The target is a MafI family immunity protein from the bacterium Mucilaginibacter, possibly a single domain of it. Immunity proteins generally shield bacteria from toxins made by themselves or their kin.

The target sequence: MVFGYRKLNRALKELISKAKETALPQKDITSAEEFVEYGEPLLALEQLVEQLFEFSIPISAELYDAVEQCGILMDMPADKYFYLKELIK

The site lies mostly on helices and mixes two kinds of surface. Leu42, Leu45, Val49, Phe53, Phe82 and Tyr83 offer greasy or aromatic patches, while Glu46, Glu50, Glu54, Asp79 and Glu86 make the surroundings strongly acidic. Lys80 is a positive exception.

The binder is a nanobody, a single antibody domain that grips mainly through three loops, CDR1 to CDR3. Residues are numbered sequentially along each chain.

The starting nanobody sequence: EVQLVESGGGTVQPGGSLRLSCEVSGTITRINLMGWDRQAPGKQRELVATISYRGSTFYADSVKGRFAISRDKDKNTVYLEMNNLKPEDTAVYYCDVRKPRLLGGSGYLSWGQGTQVTVSS

In silico complex, binder last:
């Protein structure tokens, strides 16, 4: 599988920017930023998605769209993130 | 701990319908997903349908539009309505409960013993 790292990094930075607007703790934001910086895009996405869901943090529809964009760029099946929709307020 | 009991399998002709039921014993929380997987002889187990605690659904492309997953919270039961069945739907169907994981394994906490669905003329 081949995907564009520049497009993916851009999408992840947009996702992180939206995540900063949620109640997600700063430590989770910082961890995701570090994963992107060190070339670990899957770990960055994992951190954000799993922490948002684990703690039932309300999100915008725009944040969900950003997650979906990252998933598409990673060729990730939607069963890995579709459930985040229930956090949309 | 969660225990799952499937029922409703059987043999039907192509184009037929079946309704699978999964009675869940134990506690399901907001971070759990419930669903159905299937495994045909000689094939890998595949995800069929998933429902979240609050009712969001996912379907595999091969069953989308033909199968419907639902949940009855009062009875702690998950259902799979299967319509327009095809020979390729023949498999053992497993009910499951899982915690979603983005990476690595499936995150399954429990699954049942399975119920056979056979679609043949």
């Amino acid at each position: 599988m081949v995907f564009g790292y520049r497009k993916l990094n851009r999408a992840l930075k947009e996702l992180i920017s939206k995540a900063k607007e949620t109640a997600l703790p700063q430590k989770d934001i910082t961890s995701a930023e570090e994963f992107v910086e060190y070339g670990e895009p899957l770990l960055a996405l994992e951190q954000l998605v799993e922490q948002l869901f684990e703690f039932s943090i309300p999100i915008s529809a725009e944040l969900y769209d950003a997650v979906e964009q990252c998933g598409i760029l990673m060729d990730m099946p939607a069963d890995k993130y579709f459930y985040l929709k229930e956090l949309i307020k | 701990e969660v225990q799952l009991v499937e029922s409703g399998g059987g043999t039907v002709q192509p184009g037929g319908s079946l309704r699978l039921s999964c009675e869940v014993s134990g506690t399901i929380t907001r971070i759990n997903l419930m669903g159905w997987d299937r495994q045909a002889p000689g094939k890998q187990r595949e995800l069929v349908a998933t429902i979240s605690y609050r009712g969001s659904t996912f379907y595999a492309d091969s069953v989308k539009g033909r199968f419907a997953i639902s949940r009855d919270k009062d009875k702690n039961t998950v259902y799979l309505e299967m319509n327009n069945l095809k020979p390729e739907d023949t498999a053992v169907y497993y009910c499951d409960v899982r915690k979603p994981r983005l990476l690595g394994g499936s995150g399954y906490l429990s699954w049942g013993q399975g119920t056979q669905v056979t679609v043949s003329s």

In its modelled complex, the binder's Leu33 (CDR1) rests on Tyr83 of the target. In CDR2, Thr50, Ser56 and Phe58 meet Phe82, while Ser52 and Arg54 hydrogen-bond to Glu86. In CDR3, Lys99 forms a salt bridge with Glu54, Pro100 touches Phe53 and Tyr83, and Leu102 and Leu103 cover the patch around Leu42, Leu45 and Glu46.

No structure or binding effect here was measured: all are computed, with binding judged from modelled interfaces. Each mutant below starts from the best design so far.

## Mutant 1: L33G

L33G, in CDR1, is predicted to weaken binding severely. Leu33 sits against the target's Tyr83, but the glycine mutant yields no pose reliable enough to read contacts from. A likely reason is that glycine has no side chain to cover that aromatic surface. The starting design remains the best design so far.

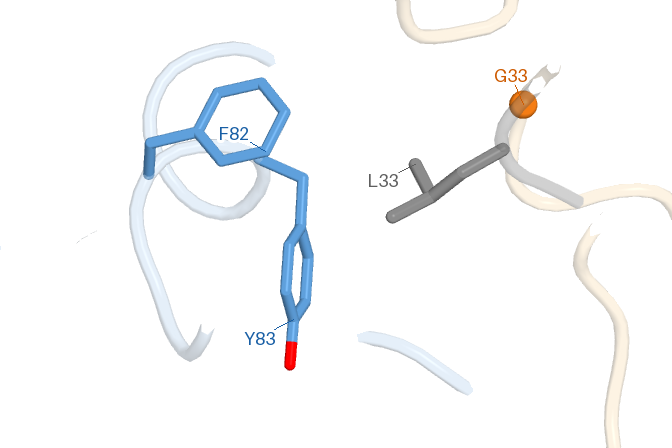
L33G laid onto the earlier design's pose, with the old side chain in gray, the new residue in orange and the target's Phe82 and Tyr83 in blue. These views use one predicted model apiece and draw its polar contacts as dashes; the text follows the consensus of the predictions, so the two can differ.

## Mutant 2: S52Y

With S52Y, in CDR2, the modelled interaction gets much weaker. Ser52 is a small residue that hydrogen-bonds to the target's Glu86. Tyrosine also carries a hydroxyl, so polarity alone doesn't explain the loss; its much larger ring may not fit. The model gives no dependable placement to check this, and the edit is dropped.

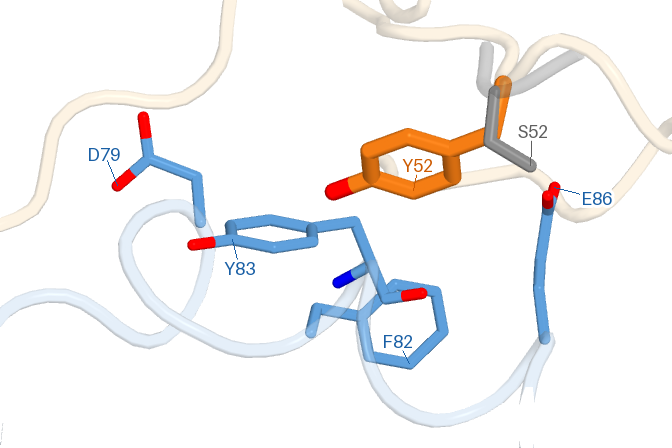
S52Y beside the target's Asp79, Phe82, Tyr83 and Glu86.

## Mutant 3: T50S

T50S, also in CDR2, is predicted to strengthen binding. Threonine and serine both touch the target's Phe82, and serine is the smaller by one methyl group. Elsewhere, the binder's Arg30 now also rests against the target's Ser56. These contacts hardly account for the gain, though the smaller side chain may ease the fit. T50S is carried forward.

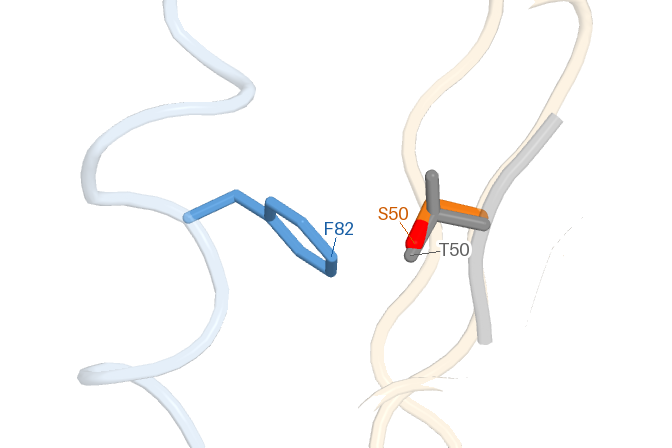
T50S at the target's Phe82.

## Mutant 4: L33Q and R54K

This mutant pairs L33Q in CDR1 with R54K in CDR2, and its modelled interaction gets far weaker. Leu33 now lies on the target's Phe82 and Tyr83; Arg54 holds Glu86 through both its side chain and its backbone. Lysine keeps the positive charge, whereas glutamine puts a polar group on a greasy surface, which may hurt. Still, the edits arrive together and the pose is unreliable, so the blame can't be divided. The best design so far stands.

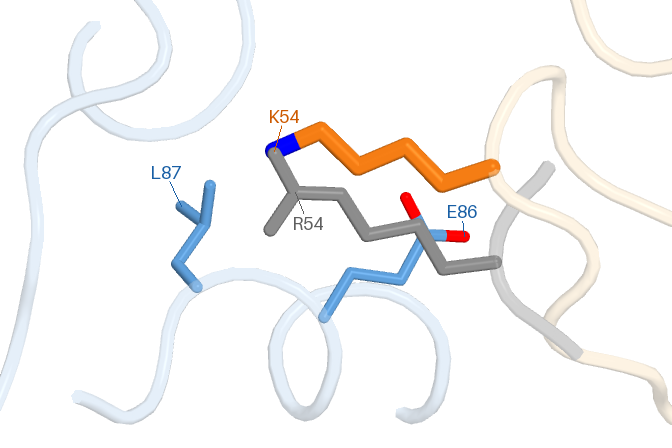
R54K near the target's Glu86 and Leu87.

## Mutant 5: L102M

L102M, in CDR3, leaves predicted binding about where it was. Methionine keeps leucine's contacts with the target's Leu45, Glu46, Met76 and Lys80 and adds Val49. In exchange, residue 102 loses its backbone hydrogen bond to Glu50, and Arg30 loses its packing on the target's Ser56. Both side chains are flexible and nonpolar, which may be why the swap is tolerated. It is not carried forward.

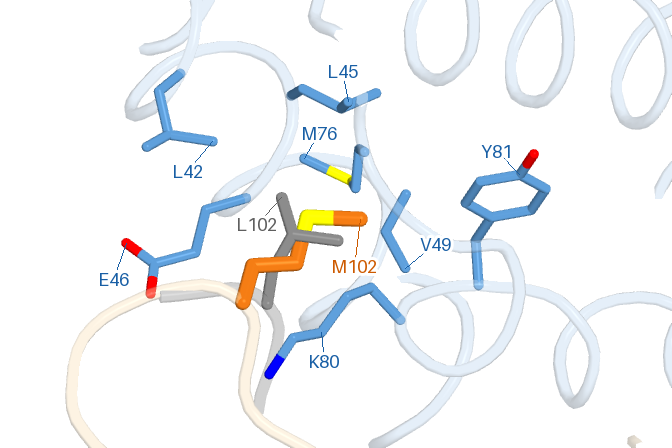
L102M among the target's Leu42, Leu45, Glu46, Val49, Met76, Lys80 and Tyr81.

## Mutant 6: L33Y

L33Y is predicted to weaken binding by a wide margin. Leu33 touches the target's Phe82 and Tyr83, where another aromatic ring might look welcome. Yet tyrosine is bulkier than leucine and brings a polar hydroxyl, and either could be the problem. With no trustworthy pose, the contacts can't decide. Leucine stays.

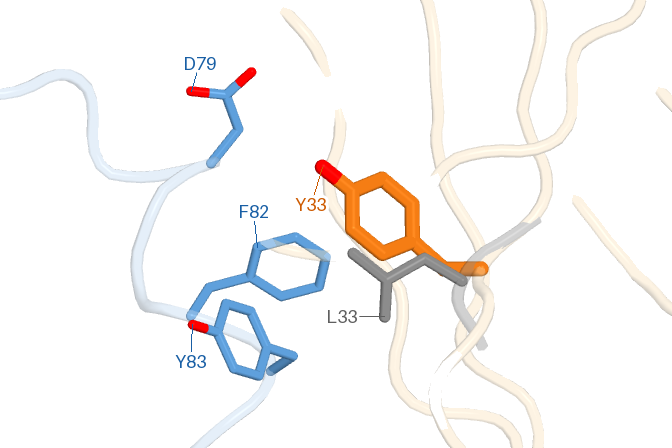
L33Y facing the target's Asp79, Phe82 and Tyr83.

## Mutant 7: L33K and F58Y

Here L33K in CDR1 is combined with F58Y in CDR2, and the modelled interaction gets much weaker. Leu33 covers the target's Phe82 and Tyr83, while Phe58 covers Ala78, Asp79 and Phe82. Lysine places a charge on an aromatic surface, a plausible cost, but nothing separates its effect from that of F58Y, and the interface isn't modelled with confidence. Neither edit is kept.

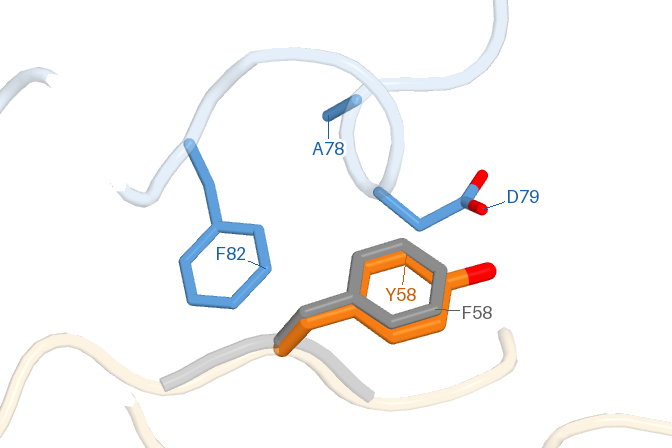
F58Y laid onto the earlier design's pose, near the target's Ala78, Asp79 and Phe82.

## Mutant 8: R54P

R54P, in CDR2, is predicted to weaken binding drastically. Arg54 packs against the target's Glu86 and hydrogen-bonds to it through both side chain and backbone. Proline has no positive charge to set against that acid, which probably contributes to the loss. The mutant's own contacts remain unresolved, and arginine stays.

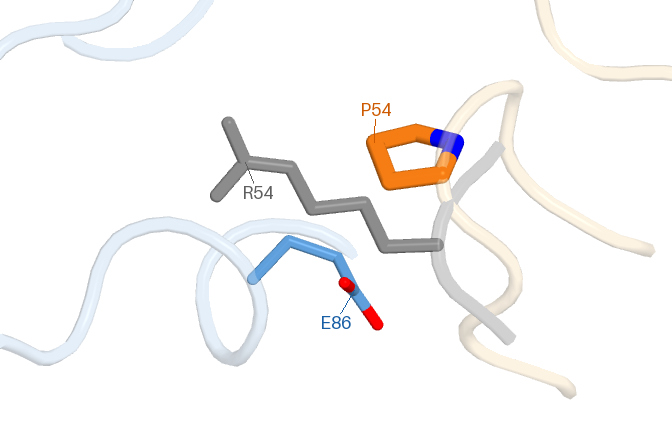
R54P at the target's Glu86.

## Mutant 9: S52W

S52W brings another steep drop: the modelled interaction gets far weaker. In the best design so far, Ser52 touches the target's Tyr83 and hydrogen-bonds to Glu86. Tryptophan is much larger, and, as with S52Y, its bulk is the likeliest difficulty, although no clear pose emerges to confirm it. Serine is retained.

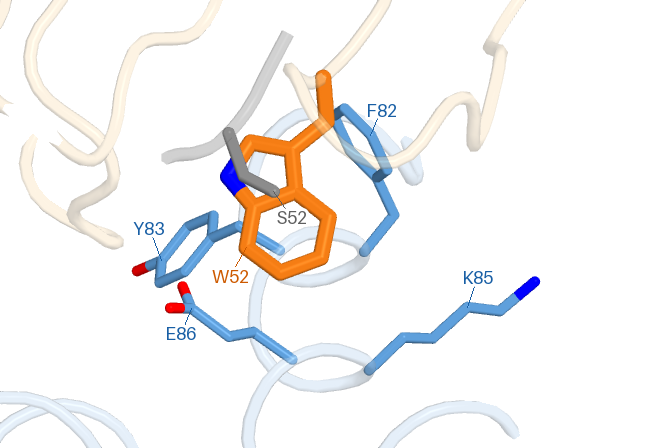
S52W near the target's Phe82, Tyr83, Lys85 and Glu86.

## Mutant 10: L33E and P100D

L33E in CDR1 and P100D in CDR3 are tested together, and are predicted to weaken binding heavily. Leu33 and Pro100 both touch the target's Tyr83, with Leu33 also reaching Phe82 and Pro100 reaching Phe53. Both edits add negative charge to a site already rich in acids, so repulsion is a reasonable suspicion. Their separate shares are unknown, and the pose is too uncertain to help. Both are discarded.

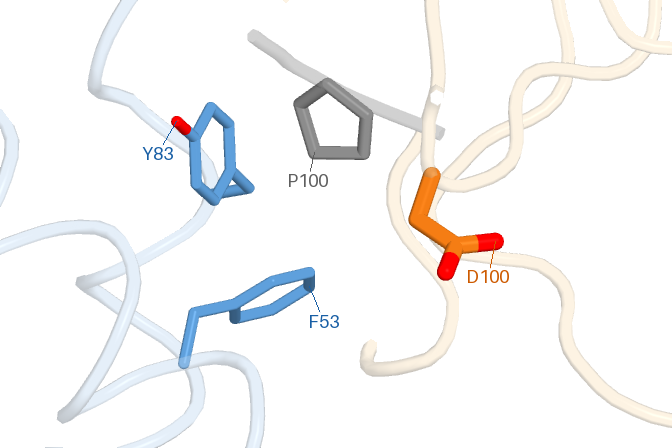
P100D laid onto the earlier design's pose, beside the target's Phe53 and Tyr83.

## Mutant 11: S50H and R101K

This mutant joins S50H in CDR2 to R101K in CDR3, and the modelled interaction gets much weaker. Ser50 touches the target's Phe82; Arg101 makes only marginal contact with Glu50 and Lys80. R101K preserves the charge, while histidine is considerably larger than serine, so S50H may be the more disruptive edit. That remains a guess without a variant testing each alone or a firm pose. The best design so far is unchanged.

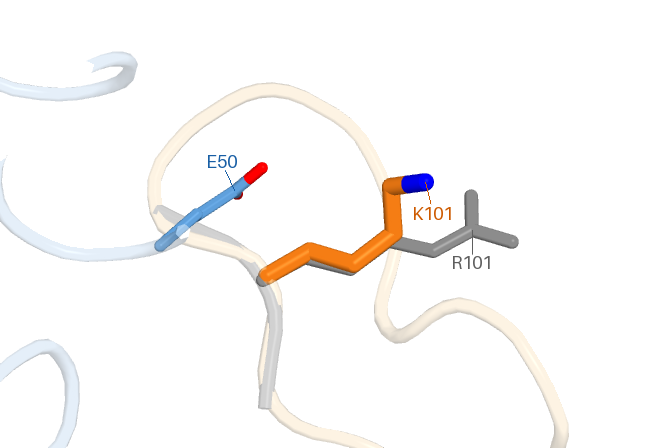
R101K near the target's Glu50.

## Mutant 12: F58W and G107D

F58W in CDR2 comes with G107D in CDR3, and the pair is predicted to strengthen binding. Trp58 keeps phenylalanine's contacts with the target's Ala78, Asp79 and Phe82, and its larger aromatic surface may cover them better. Residue 107 has no steady target contact before or after. Elsewhere, Leu102 gains Val49 and Gly104 gains a backbone hydrogen bond to Lys80, while Leu47 loses Asp79. The credit can't be split, and both edits are carried forward.

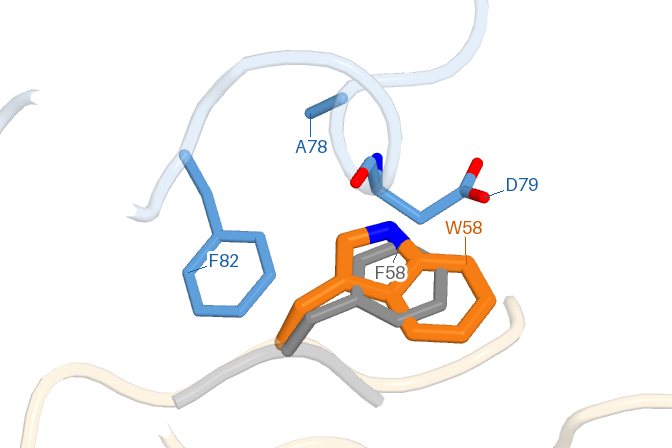
F58W against the target's Ala78, Asp79 and Phe82.

## Mutant 13: L102W

L102W, in CDR3, makes the modelled interaction far weaker, even though this residue gains contacts. Tryptophan keeps leucine's neighbors and also reaches the target's Val67, Gly71, Met74 and Tyr81, with its backbone hydrogen bond moving from Glu50 to Glu46. Meanwhile, Lys99 loses its salt bridge with Glu54, Pro100 loses Phe53 and Arg54 loses its backbone bond to Glu86. The large ring may gain its own contacts at the expense of others. Leucine stays.

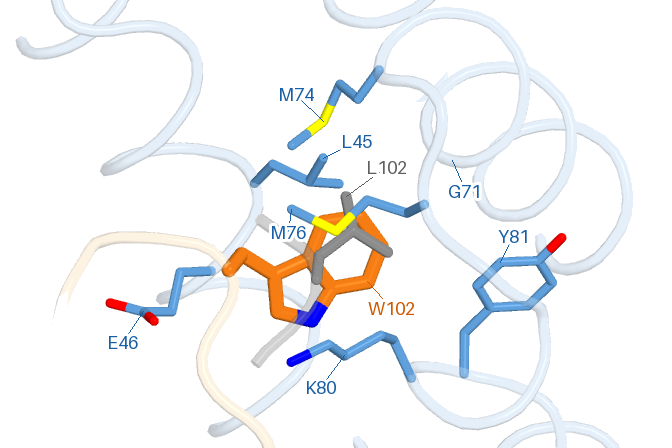
L102W with the old binder laid onto the new pose, among the target's Leu45, Glu46, Gly71, Met74, Met76, Lys80 and Tyr81.

## Mutant 14: R30G and S56R

R30G in CDR1 and S56R in CDR2 together are predicted to weaken binding greatly. Arg30 hydrogen-bonds to the target's Ser56, and the binder's own Ser56 touches the target's Phe82. Glycine cannot replace arginine's side-chain bond, which may explain part of the loss. The effect of S56R isn't isolated, and the new interface can't be read reliably. Neither edit is kept.

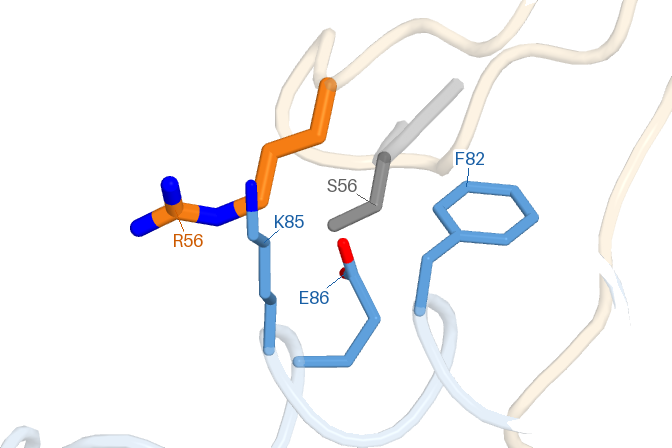
S56R near the target's Phe82, Lys85 and Glu86.

## Mutant 15: S56V

With S56V, in CDR2, the modelled interaction gets stronger. Serine touches only the target's Phe82; valine touches Phe82, Lys85 and Glu86. Arg30 also gains a side-chain hydrogen bond to the backbone of Glu54. Valine's nonpolar side chain probably suits Phe82 better than serine's hydroxyl does. S56V joins the best design so far.

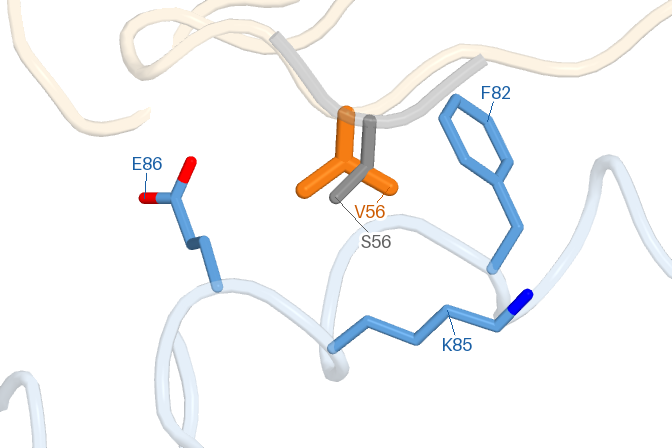
S56V at the target's Phe82, Lys85 and Glu86.

## Mutant 16: L33W

L33W is predicted to weaken binding very markedly. This time the pose is readable, and tryptophan still touches the target's Phe82 and Tyr83. The changes lie around it: Arg30 loses its hydrogen bonds to Ser56 and the Glu54 backbone, and Ser50 loses Phe82, although Ile31, Ser52 and Arg54 pick up contacts. Tryptophan's extra size may disturb its neighbors. Leucine is kept.

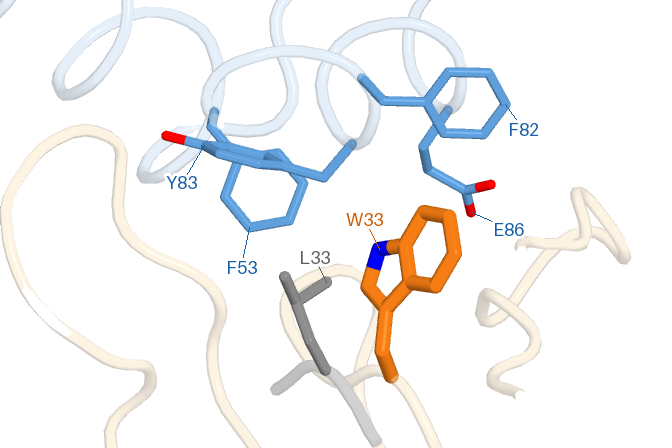
L33W near the target's Phe53, Phe82, Tyr83 and Glu86.

## Mutant 17: P100I

P100I, in CDR3, leaves the modelled interaction much weaker. Isoleucine, nonpolar like proline, keeps the contacts with the target's Phe53 and Tyr83. However, Lys99 loses its salt bridge with Glu54, and Leu102 and Gly104 lose their backbone bonds to Glu50 and Lys80. Arg30 gains contacts with Phe53. Losing the charge pairing with Glu54 may matter most. Proline stays.

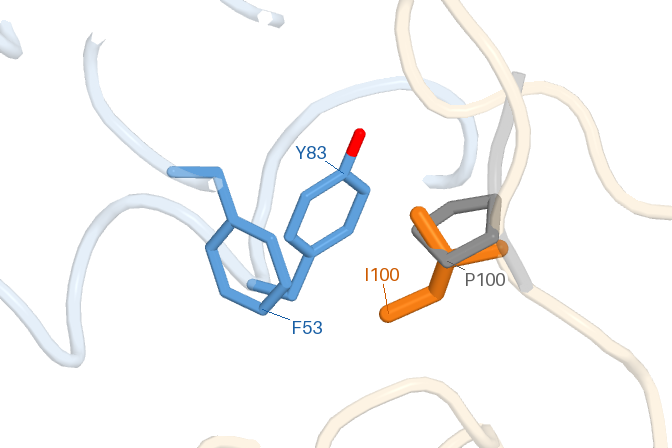
P100I beside the target's Phe53 and Tyr83.

## Mutant 18: L103I

L103I, in CDR3, barely shifts predicted binding either way. Leucine and isoleucine are equally greasy and the same size, and both touch the target's Leu42 and Glu46. The one recorded loss is Arg30's hydrogen bond to the Glu54 backbone. The edit is not adopted.

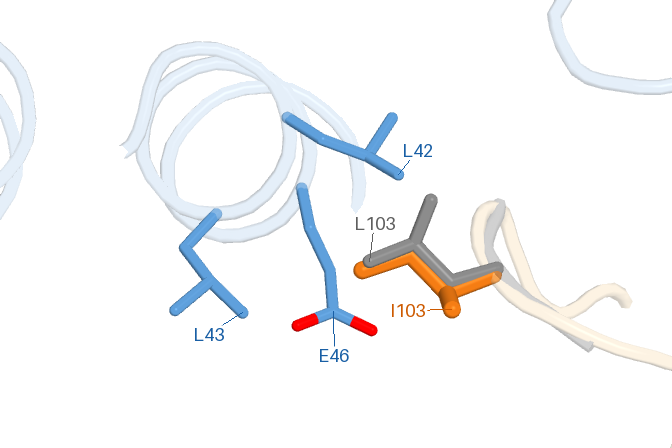
L103I near the target's Leu42, Leu43 and Glu46.

## The best design and what the target wants

The overall best is mutant 15, which carries T50S, F58W, G107D and S56V. Its binding is predicted to be far stronger than the starting design's.

The final sequence: EVQLVESGGGTVQPGGSLRLSCEVSGTITRINLMGWDRQAPGKQRELVASISYRGVTWYADSVKGRFAISRDKDKNTVYLEMNNLKPEDTAVYYCDVRKPRLLGGSDYLSWGQGTQVTVSS

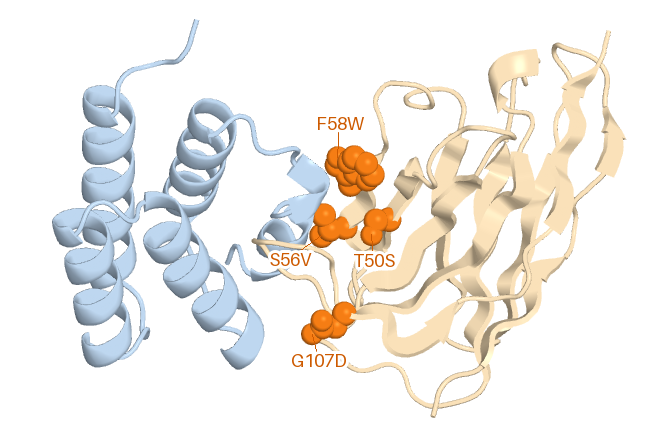
The whole final complex, with the target in pale blue, the binder in pale orange and the side chains that differ from the start as orange spheres.

For this target, the predictions favor a snug, mostly nonpolar core ringed by positive charge. Position 33 calls for leucine against Phe82 and Tyr83: glycine, tyrosine and tryptophan each fail alone, and glutamine, lysine and glutamate fail in company. Position 100 favors proline over isoleucine. Positions 102 and 103 want medium-sized greasy side chains, with methionine and isoleucine respectively about as good as leucine, but tryptophan at 102 is best avoided.

In CDR2, serine does better than threonine at 50, and valine better than serine at 56, both facing Phe82. Tryptophan at 58 looks promising, though it was tested only alongside G107D. Position 52 should stay small, since both large aromatics fail there.

Around the core, the acids favor positive partners. Arg54 meets Glu86, and proline there is costly; lysine was never tested alone. Lys99 pairs with Glu54 and Arg30 bonds nearby, but neither was changed by itself, so their importance is inferred from contacts. The broader caution is to avoid added negative charge and to check neighboring contacts as well as the edited residue's own.